# Designing a minibinder against bacterial arsenate reductase

Target, bacterial arsenate reductase: MSDIILYHYSRCSKSRAALALLEERGINATVVHYVDTPLNAQQLSALLSKLNLTARQLMRSGESAYSEMGLDNPDLSEAQLIDAMVQAPILMQRPILEVGQRAAIGRPLDNLTELLA

Starting binder: NNVDFAEMDEIEMYQYLKKNGDKMTIEEILEIQRLAIERMGTYLEDVAKSKSSRLYLPDYVAFHAEFMAEIELQLKKALQ

In silico complex, binder last:
Amino acid sequence: MSDIILYHYSRCSKSRAALALLEERGINATVVHYVDTPLNAQQLSALLSKLNLTARQLMRSGESAYSEMGLDNPDLSEAQLIDAMVQAPILMQRPILEVGQRAAIGRPLDNLTELLA
Amino acid sequence: NNVDFAEMDEIEMYQYLKKNGDKMTIEEILEIQRLAIERMGTYLEDVAKSKSSRLYLPDYVAFHAEFMAEIELQLKKALQ
Repeated sequence: MSDIILYHYSRCSKSRAALALLEERGINATVVHYVDTPLNAQQLSALLSKLNLTARQLMRSGESAYSEMGLDNPDLSEAQLIDAMVQAPILMQRPILEVGQRAAIGRPLDNLTELLA
Repeated sequence: NNVDFAEMDEIEMYQYLKKNGDKMTIEEILEIQRLAIERMGTYLEDVAKSKSSRLYLPDYVAFHAEFMAEIELQLKKALQ
């Protein structure tokens, strides 16, 4: 039995679509509103490993925090980028579904359907 | 080429509007407004079906009010 976690942000229609998908399928997931309850660095590192992504690939470069914190600097280390997401959780892409040792970003939503298959 | 607002979430539309509003046509601003209203309607349907969706509704409503205020501001500027 795999743990199922949805990293959710209610202001985001894509995130709400992911939540609706899980409920439609009767899937009982832990819903984490990650902006209010941020992941720490260890949790983010584990999630990135499951996603098979770098921190920069997970980040939303269009957020004002991205430019304000100087995150476009290519010399920043992976650890520095992870720390940035700890400090400003809005930077993290959403929604994310974690199923056991696998994870996917729900953009498009079909990525989550495939993960649940 | 053309910006597809329907592919944006509400945060992205709000940020786009704040950053680009002075260069947007009335038609583009009205498209964002139409989508914002549609997304609220969809969320209210979700709230009716789901306890989990209900939990975060007050935060969404507060944000949606800010989003509507920004749309109004940009429309006023565009209409003289």

Every structure and every change in binding described here was computed, not measured.

## Round 1: p.Glu7Ile/p.Asp9Asn/p.Gln15Met

The predicted outcome for p.Glu7Ile/p.Asp9Asn/p.Gln15Met, with the starting design as baseline, was a large loss. The variant could not be placed reliably on the target. Binder Asp9 had formed salt bridges with target Arg60, Arg94 and Arg107, which a neutral asparagine cannot do. That was the likeliest cause, although the binder also gave up Gln15, hydrogen-bonded to target Glu63, and Glu7, which grazed target Lys14.

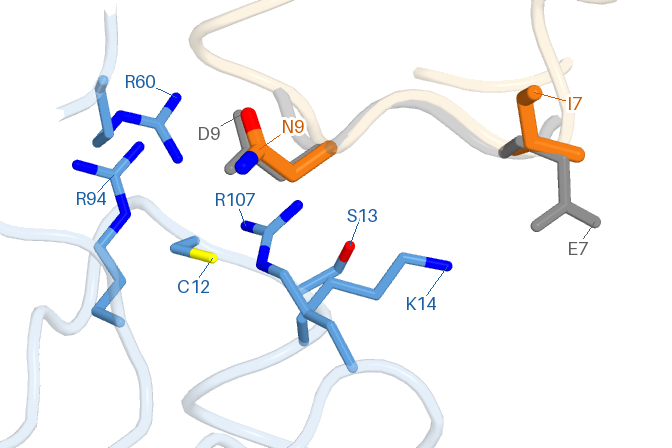
Substitutions p.Asp9Asn/p.Glu7Ile laid onto the earlier pose near target Lys14, Arg60, Arg94 and Arg107, with old side chains gray, new ones orange and target residues blue. The close-ups each come from a single predicted structure, whose polar contacts are dashed; the text counts only contacts that most of the models share.

## Round 2: p.Ser52Asp/p.Asp59Asn

The p.Ser52Asp/p.Asp59Asn variant was dropped, with weaker predicted binding and no dependable pose. Binder Ser52 had brushed target Glu23, so an aspartate there may have been repelled. Neutralizing Asp59, in the binder's third helix, also removed the charge that paired with target Arg11. Either substitution could have been responsible.

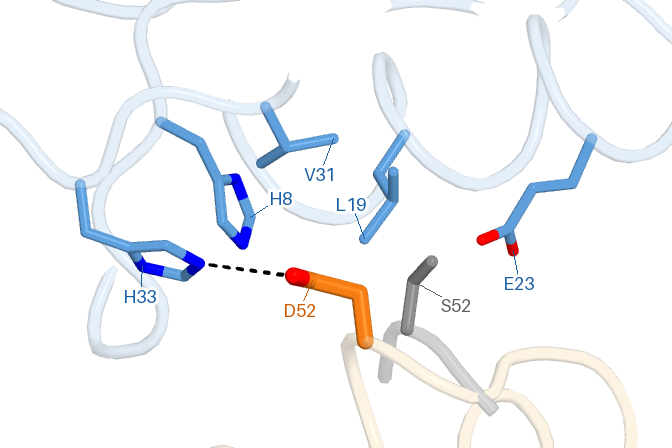
Substitution p.Ser52Asp beside target Leu19, Glu23 and Val31.

## Round 3: p.Asp59Glu/p.Ala62Asp

With p.Asp59Glu/p.Ala62Asp, the binder was predicted to bind more strongly, and it became the baseline. Binder Glu59 rested against target Ser10 instead of pairing with Arg11, while binder position 62 made no lasting contact before or after.

The pose shifted. Binder Ile11 gained a backbone hydrogen bond with target Arg11, binder Arg54 bonded to the backbone of target Ile27, and binder Leu55 settled onto target Leu19. These apparently outweighed the lost contacts of binder Glu12, Gln15 and Tyr43 with target Arg107, Glu63 and Arg16, respectively. Neither substitution could be credited alone.

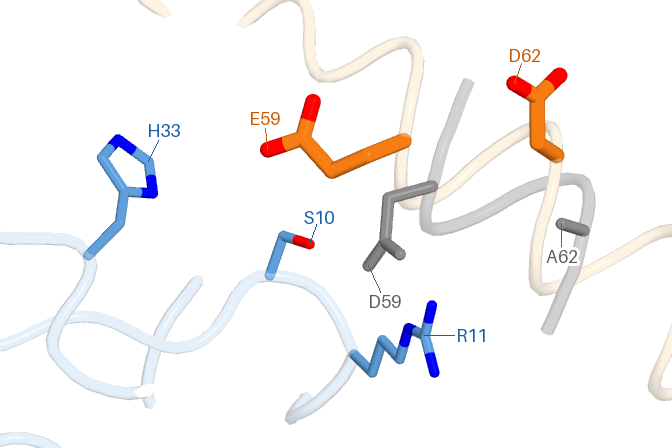
Substitutions p.Asp59Glu/p.Ala62Asp with target Ser10, Arg11 and His33.

## Round 4: p.Ile11Asp

The modelled affinity conferred by p.Ile11Asp exceeded the baseline's, and the substitution was carried forward. In the binder's first helix, Asp11 kept the isoleucine's packing against target Tyr9 and Arg11 and its backbone hydrogen bond, and added a salt bridge to that arginine. The charge pair presumably more than paid for the nearby negative charge of target Glu63 and the lost bond from binder Arg54 to target Ile27.

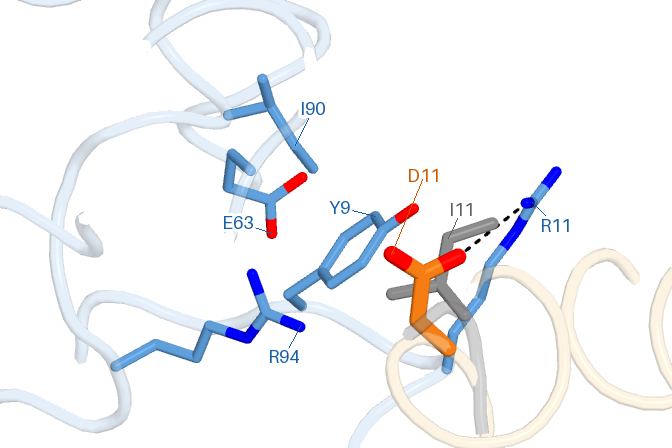
Substitution p.Ile11Asp among target Tyr9, Arg11 and Glu63.

## Round 5: p.Ala69Asp

Against the new baseline, the computed outcome for p.Ala69Asp was a large loss. Neither residue at this third-helix position held a target contact, so local contacts did not explain it. The binder did move, lifting its Leu55 off target Leu19 and Glu23 and breaking the bond from its Ser52 to that glutamate. Aspartate suits helices less well than alanine, so the effect may have come through the fold.

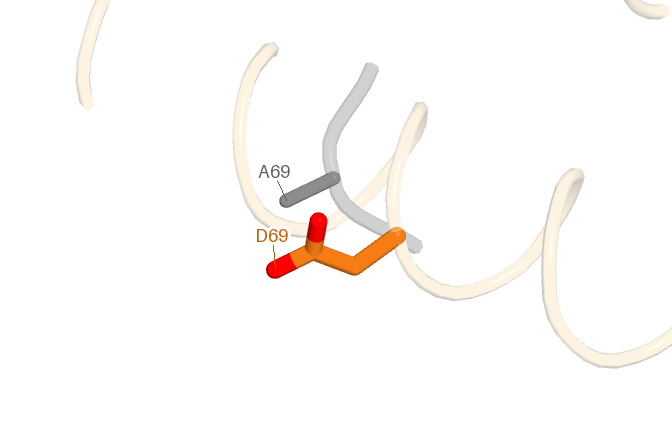
Substitution p.Ala69Asp, with no target residue near enough to draw.

## Round 6: p.Asp11Ser/p.Tyr60Phe/p.Glu66Asp

The p.Asp11Ser/p.Tyr60Phe/p.Glu66Asp variant was discarded, as it was expected to bind far worse. No trustworthy pose emerged. Binder Ser11 lacked the charge that had paired with target Arg11, and binder Phe60 lacked the hydroxyl for bonding to target Arg16. Binder Glu66 had held no contact, making the other substitutions the more plausible causes.

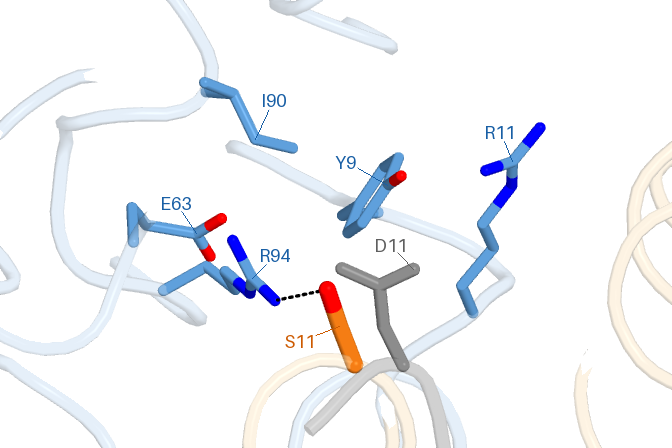
Substitution p.Asp11Ser near target Tyr9, Arg11 and Glu63.

## Round 7: p.Arg54His/p.Glu59Lys

The binder carrying p.Arg54His/p.Glu59Lys was predicted to bind far more weakly than the baseline. Its His54 kept none of the arginine's hydrogen bonds to target Asn28 and the Ala29 backbone, and its Lys59 left target Ser10 and merely skimmed Asp36. In the shifted pose, binder Ser50 and Ser52 released target Glu23. Shorter reach and reversed charge may both have contributed.

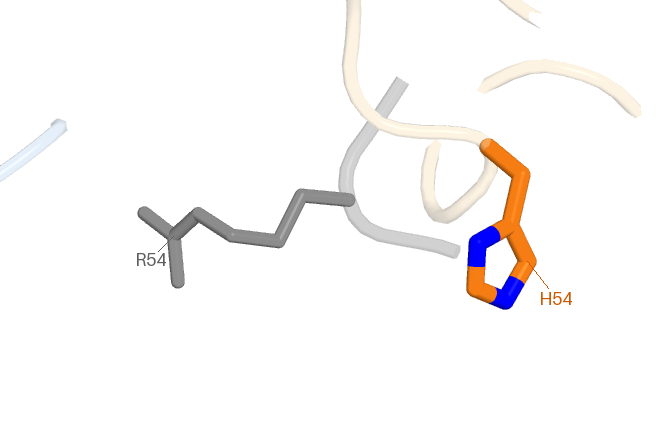
Substitution p.Arg54His, with the old binder laid onto the new pose and no target residue within drawing range.

## Round 8: p.Tyr60Gln

The computed affinity with p.Tyr60Gln trailed the baseline's by a wide margin. Binder Tyr60 had lain against target Ser10 and Arg16 and hydrogen-bonded to the arginine. Glutamine still touched both but bonded to the serine instead, and binder Leu57 came away from target Arg16 and Leu19. New hydrogen bonds seemed a poor exchange for a broad ring and hydroxyl beside the arginine.

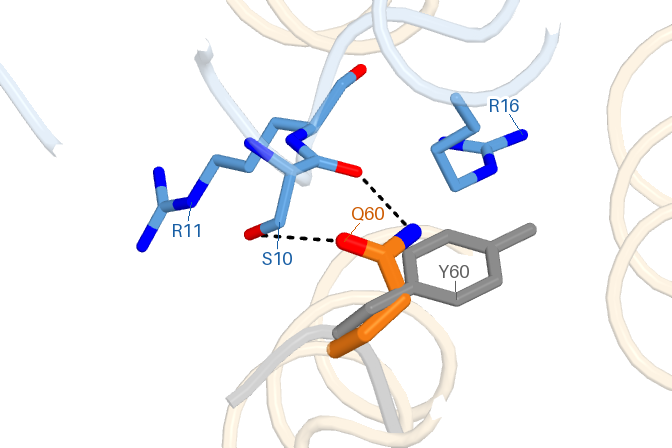
Substitution p.Tyr60Gln with target Ser10, Arg11 and Arg16.

## Round 9: p.Ser50Tyr/p.Leu57Tyr

For p.Ser50Tyr/p.Leu57Tyr, the predicted result was a loss relative to the baseline. Binder Tyr50 leaned on target Glu23 and Glu24 without the serine's hydrogen bond to Glu23. Binder Tyr57 gained a bond to target His8 but gave up the leucine's hydrophobic contact with target Leu19. The smaller residues may have fitted this loop better, though the effects were not separated.

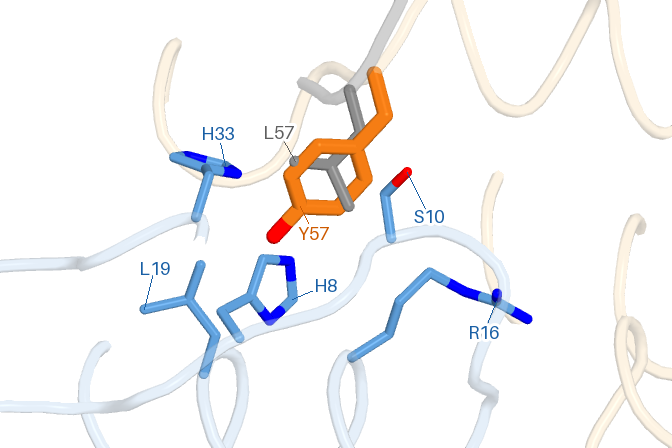
Substitution p.Leu57Tyr among target His8, Ser10, Arg16 and Leu19.

## Round 10: p.Arg39His/p.Tyr60Gln

The p.Arg39His/p.Tyr60Gln variant was set aside, with far poorer modelled binding. Binder His39 touched target Ser13 without the arginine's hydrogen bond. Binder Gln60 again missed the bond to target Arg16, and binder Leu57 again lost packing. Since p.Tyr60Gln had been very costly alone, this said little about the histidine.

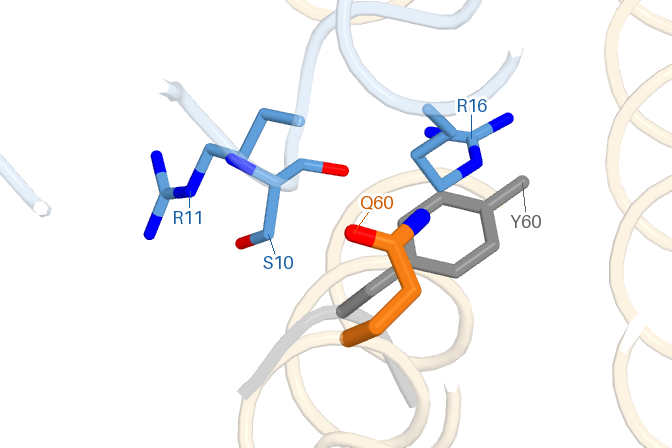
Substitution p.Tyr60Gln in the double variant, near target Ser10, Arg11 and Arg16.

## Round 11: p.Tyr43Gln

With p.Tyr43Gln, the design was expected to bind far more weakly than the baseline. The contacts did not account for this: Tyr43, in the binder's second helix, had only grazed target Arg16, whereas glutamine both packed against it and hydrogen-bonded to it. The ring may have supported the binder's own structure.

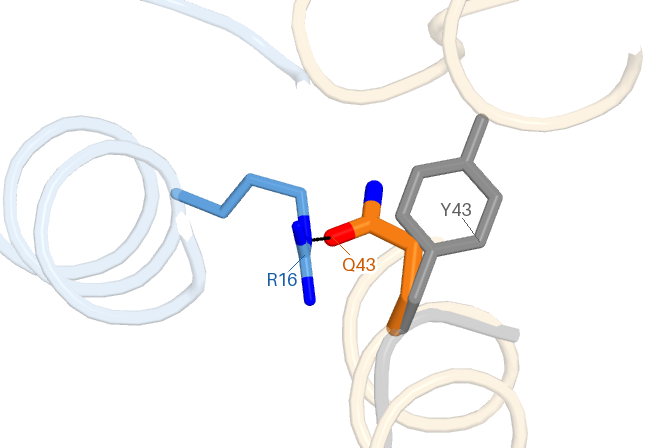
Substitution p.Tyr43Gln beside target Arg16.

## Round 12: p.Tyr14Leu/p.Glu59Arg

The predicted affinity of p.Tyr14Leu/p.Glu59Arg fell far below the baseline's. Binder Leu14 lost the tyrosine's faint contact with target Arg11, and binder Arg59 exchanged target Ser10 for a salt bridge with Asp36. Elsewhere, binder Asp9 let go of target Arg60, and binder Glu10 lost its backbone bond to target Arg11. The new bridge may have come at the expense of more useful contacts.

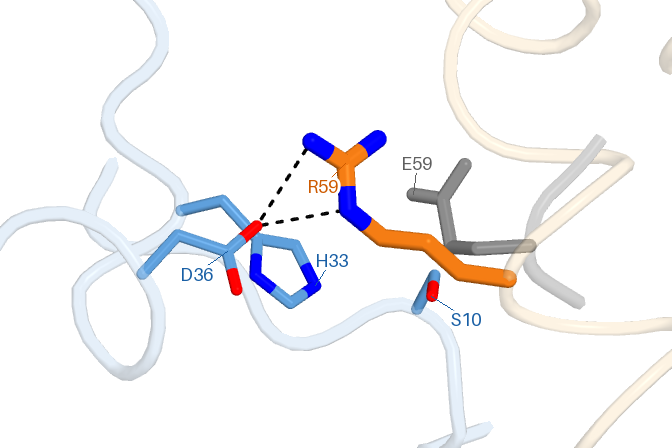
Substitution p.Glu59Arg with target Ser10, His33 and Asp36.

## Round 13: p.Tyr60Leu

The modelled outcome for p.Tyr60Leu was a large loss against the baseline. Binder Leu60 contacted target Ser10 and Arg11 but abandoned Arg16, and binder Leu55 left target Leu19 and Glu23. Together with the glutamine result, this suggested that neither hydrophobicity nor polarity alone could replace tyrosine.

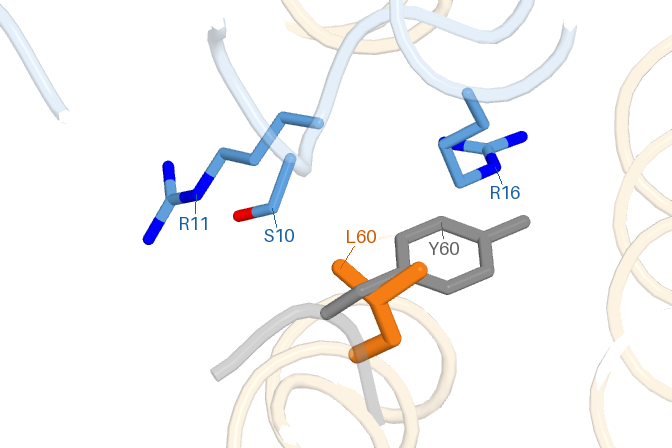
Substitution p.Tyr60Leu near target Ser10, Arg11 and Arg16.

## Round 14: p.Glu10Tyr

The p.Glu10Tyr variant was dropped, with far worse predicted binding and no credible placement. Binder Glu10 had hydrogen-bonded to both the side chain and backbone of target Ser13, paired with target Arg16, and made a backbone bond with target Arg11. A bulky neutral ring probably could not stand in for the carboxylate in that network.

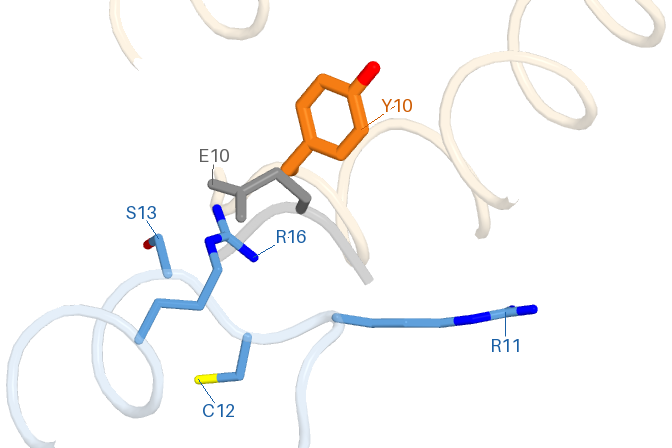
Substitution p.Glu10Tyr among target Arg11, Cys12, Ser13 and Arg16.

## Round 15: p.Ser52Tyr

The p.Ser52Tyr binder was computed to bind much more weakly than the baseline. Its Tyr52 lay against target Leu19 and Val31, giving up the serine's bond to target Glu23. The pose changed, and binder Leu55 lost target Leu19 and Glu23, as though the ring had displaced it.

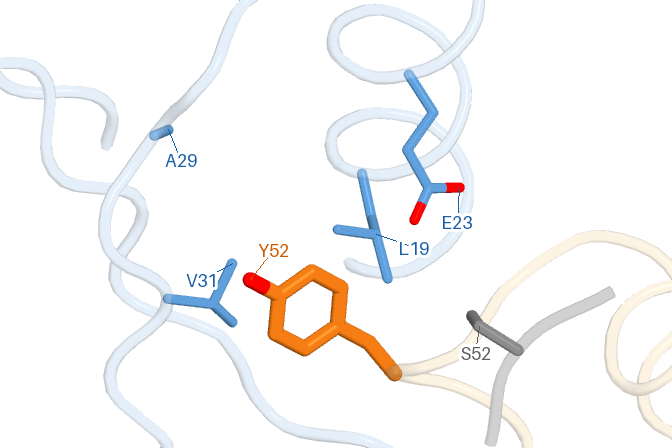
Substitution p.Ser52Tyr near target Leu19, Glu23 and Val31, with the old binder laid onto the new pose.

## Round 16: p.Lys51Gln

The expected affinity with p.Lys51Gln lagged far behind the baseline's. Binder Lys51 had scarcely touched target Glu23, and glutamine held no contact, a difference too small to explain the result. The pose shifted, however, and binder Leu55 and Leu57 lost packing. The positive charge may have helped position the loop.

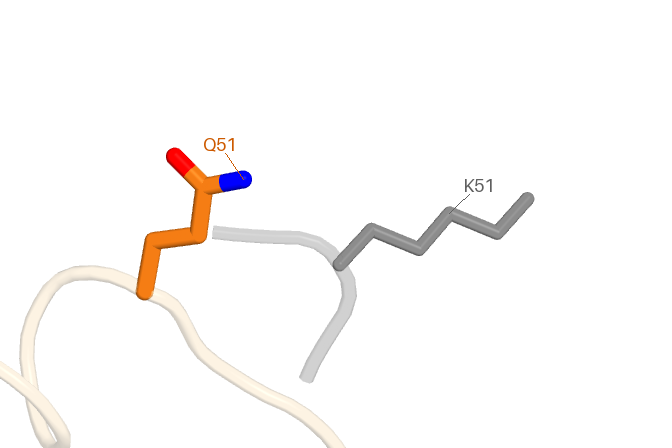
Substitution p.Lys51Gln, with the old binder laid onto the new pose and no target residue close enough to show.

## Round 17: p.Glu12Asp/p.Arg39Tyr/p.Thr42Ile

The predicted outcome for p.Glu12Asp/p.Arg39Tyr/p.Thr42Ile was a gain over the baseline, and all three were kept. Binder Asp12 retained the salt bridge to target Arg60 and added one to Arg94, despite lying near target Glu63. Binder Tyr39 packed against target Ser13 in place of a hydrogen bond, and binder position 42 still made no steady contact. Binder Arg54 also regained the backbone of target Ile27. The added bridge was a plausible cause, but it was not tested alone.

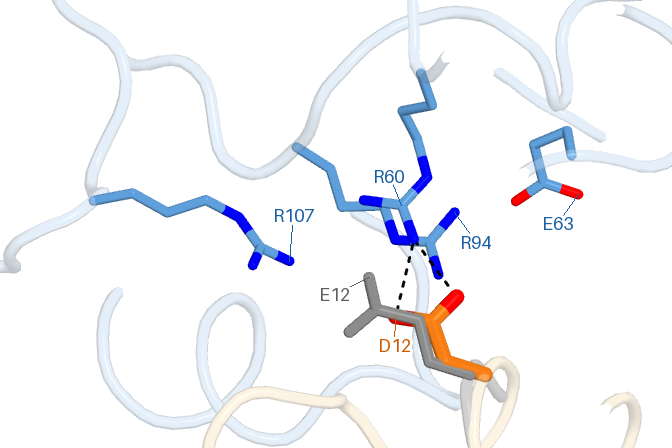
Substitution p.Glu12Asp among target Arg60, Glu63, Arg94 and Arg107.

## The final design and what the predictions favored

The best design carried p.Ile11Asp/p.Glu12Asp/p.Arg39Tyr/p.Thr42Ile/p.Asp59Glu/p.Ala62Asp. It was predicted to bind far better than the start, with a confidently modelled interface.

Final binder: NNVDFAEMDEDDMYQYLKKNGDKMTIEEILEIQRLAIEYMGIYLEDVAKSKSSRLYLPEYVDFHAEFMAEIELQLKKALQ

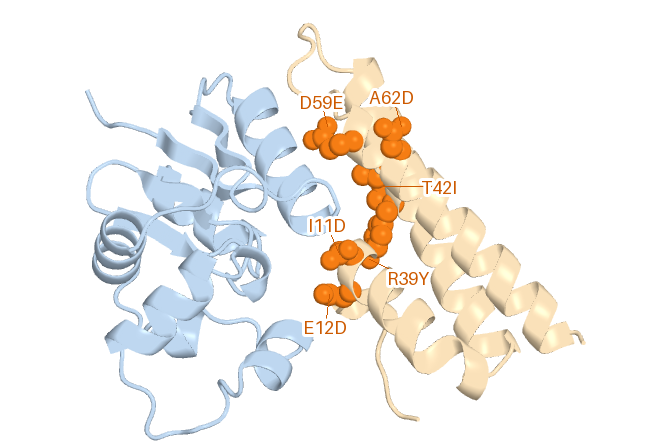
The whole final complex, with the target pale blue, the binder pale orange and side chains that differ from the start as orange spheres.

The predictions favored an acidic binder stretch, Asp9, Glu10, Asp11 and Asp12, facing target Arg11, Arg16, Arg60, Arg94 and Arg107. They also favored tyrosine at binder position 60, against target Ser10 and Arg16, and glutamate at 59, although that position never changed alone. In the binder's loop, the preferred arrangement had small hydrogen-bonding serines at 50 and 52 for target Glu23, a long arginine at 54 for target Ile27 and Asn28, and leucines at 55 and 57 over target Leu19.

They disfavored removing charge from the acidic stretch, crowding the loop with aromatic rings, and the variants with a positive residue at binder position 59. They also argued for keeping binder Tyr43, Lys51 and Ala69, where the replacements tried were very costly despite little or no original contact with the target.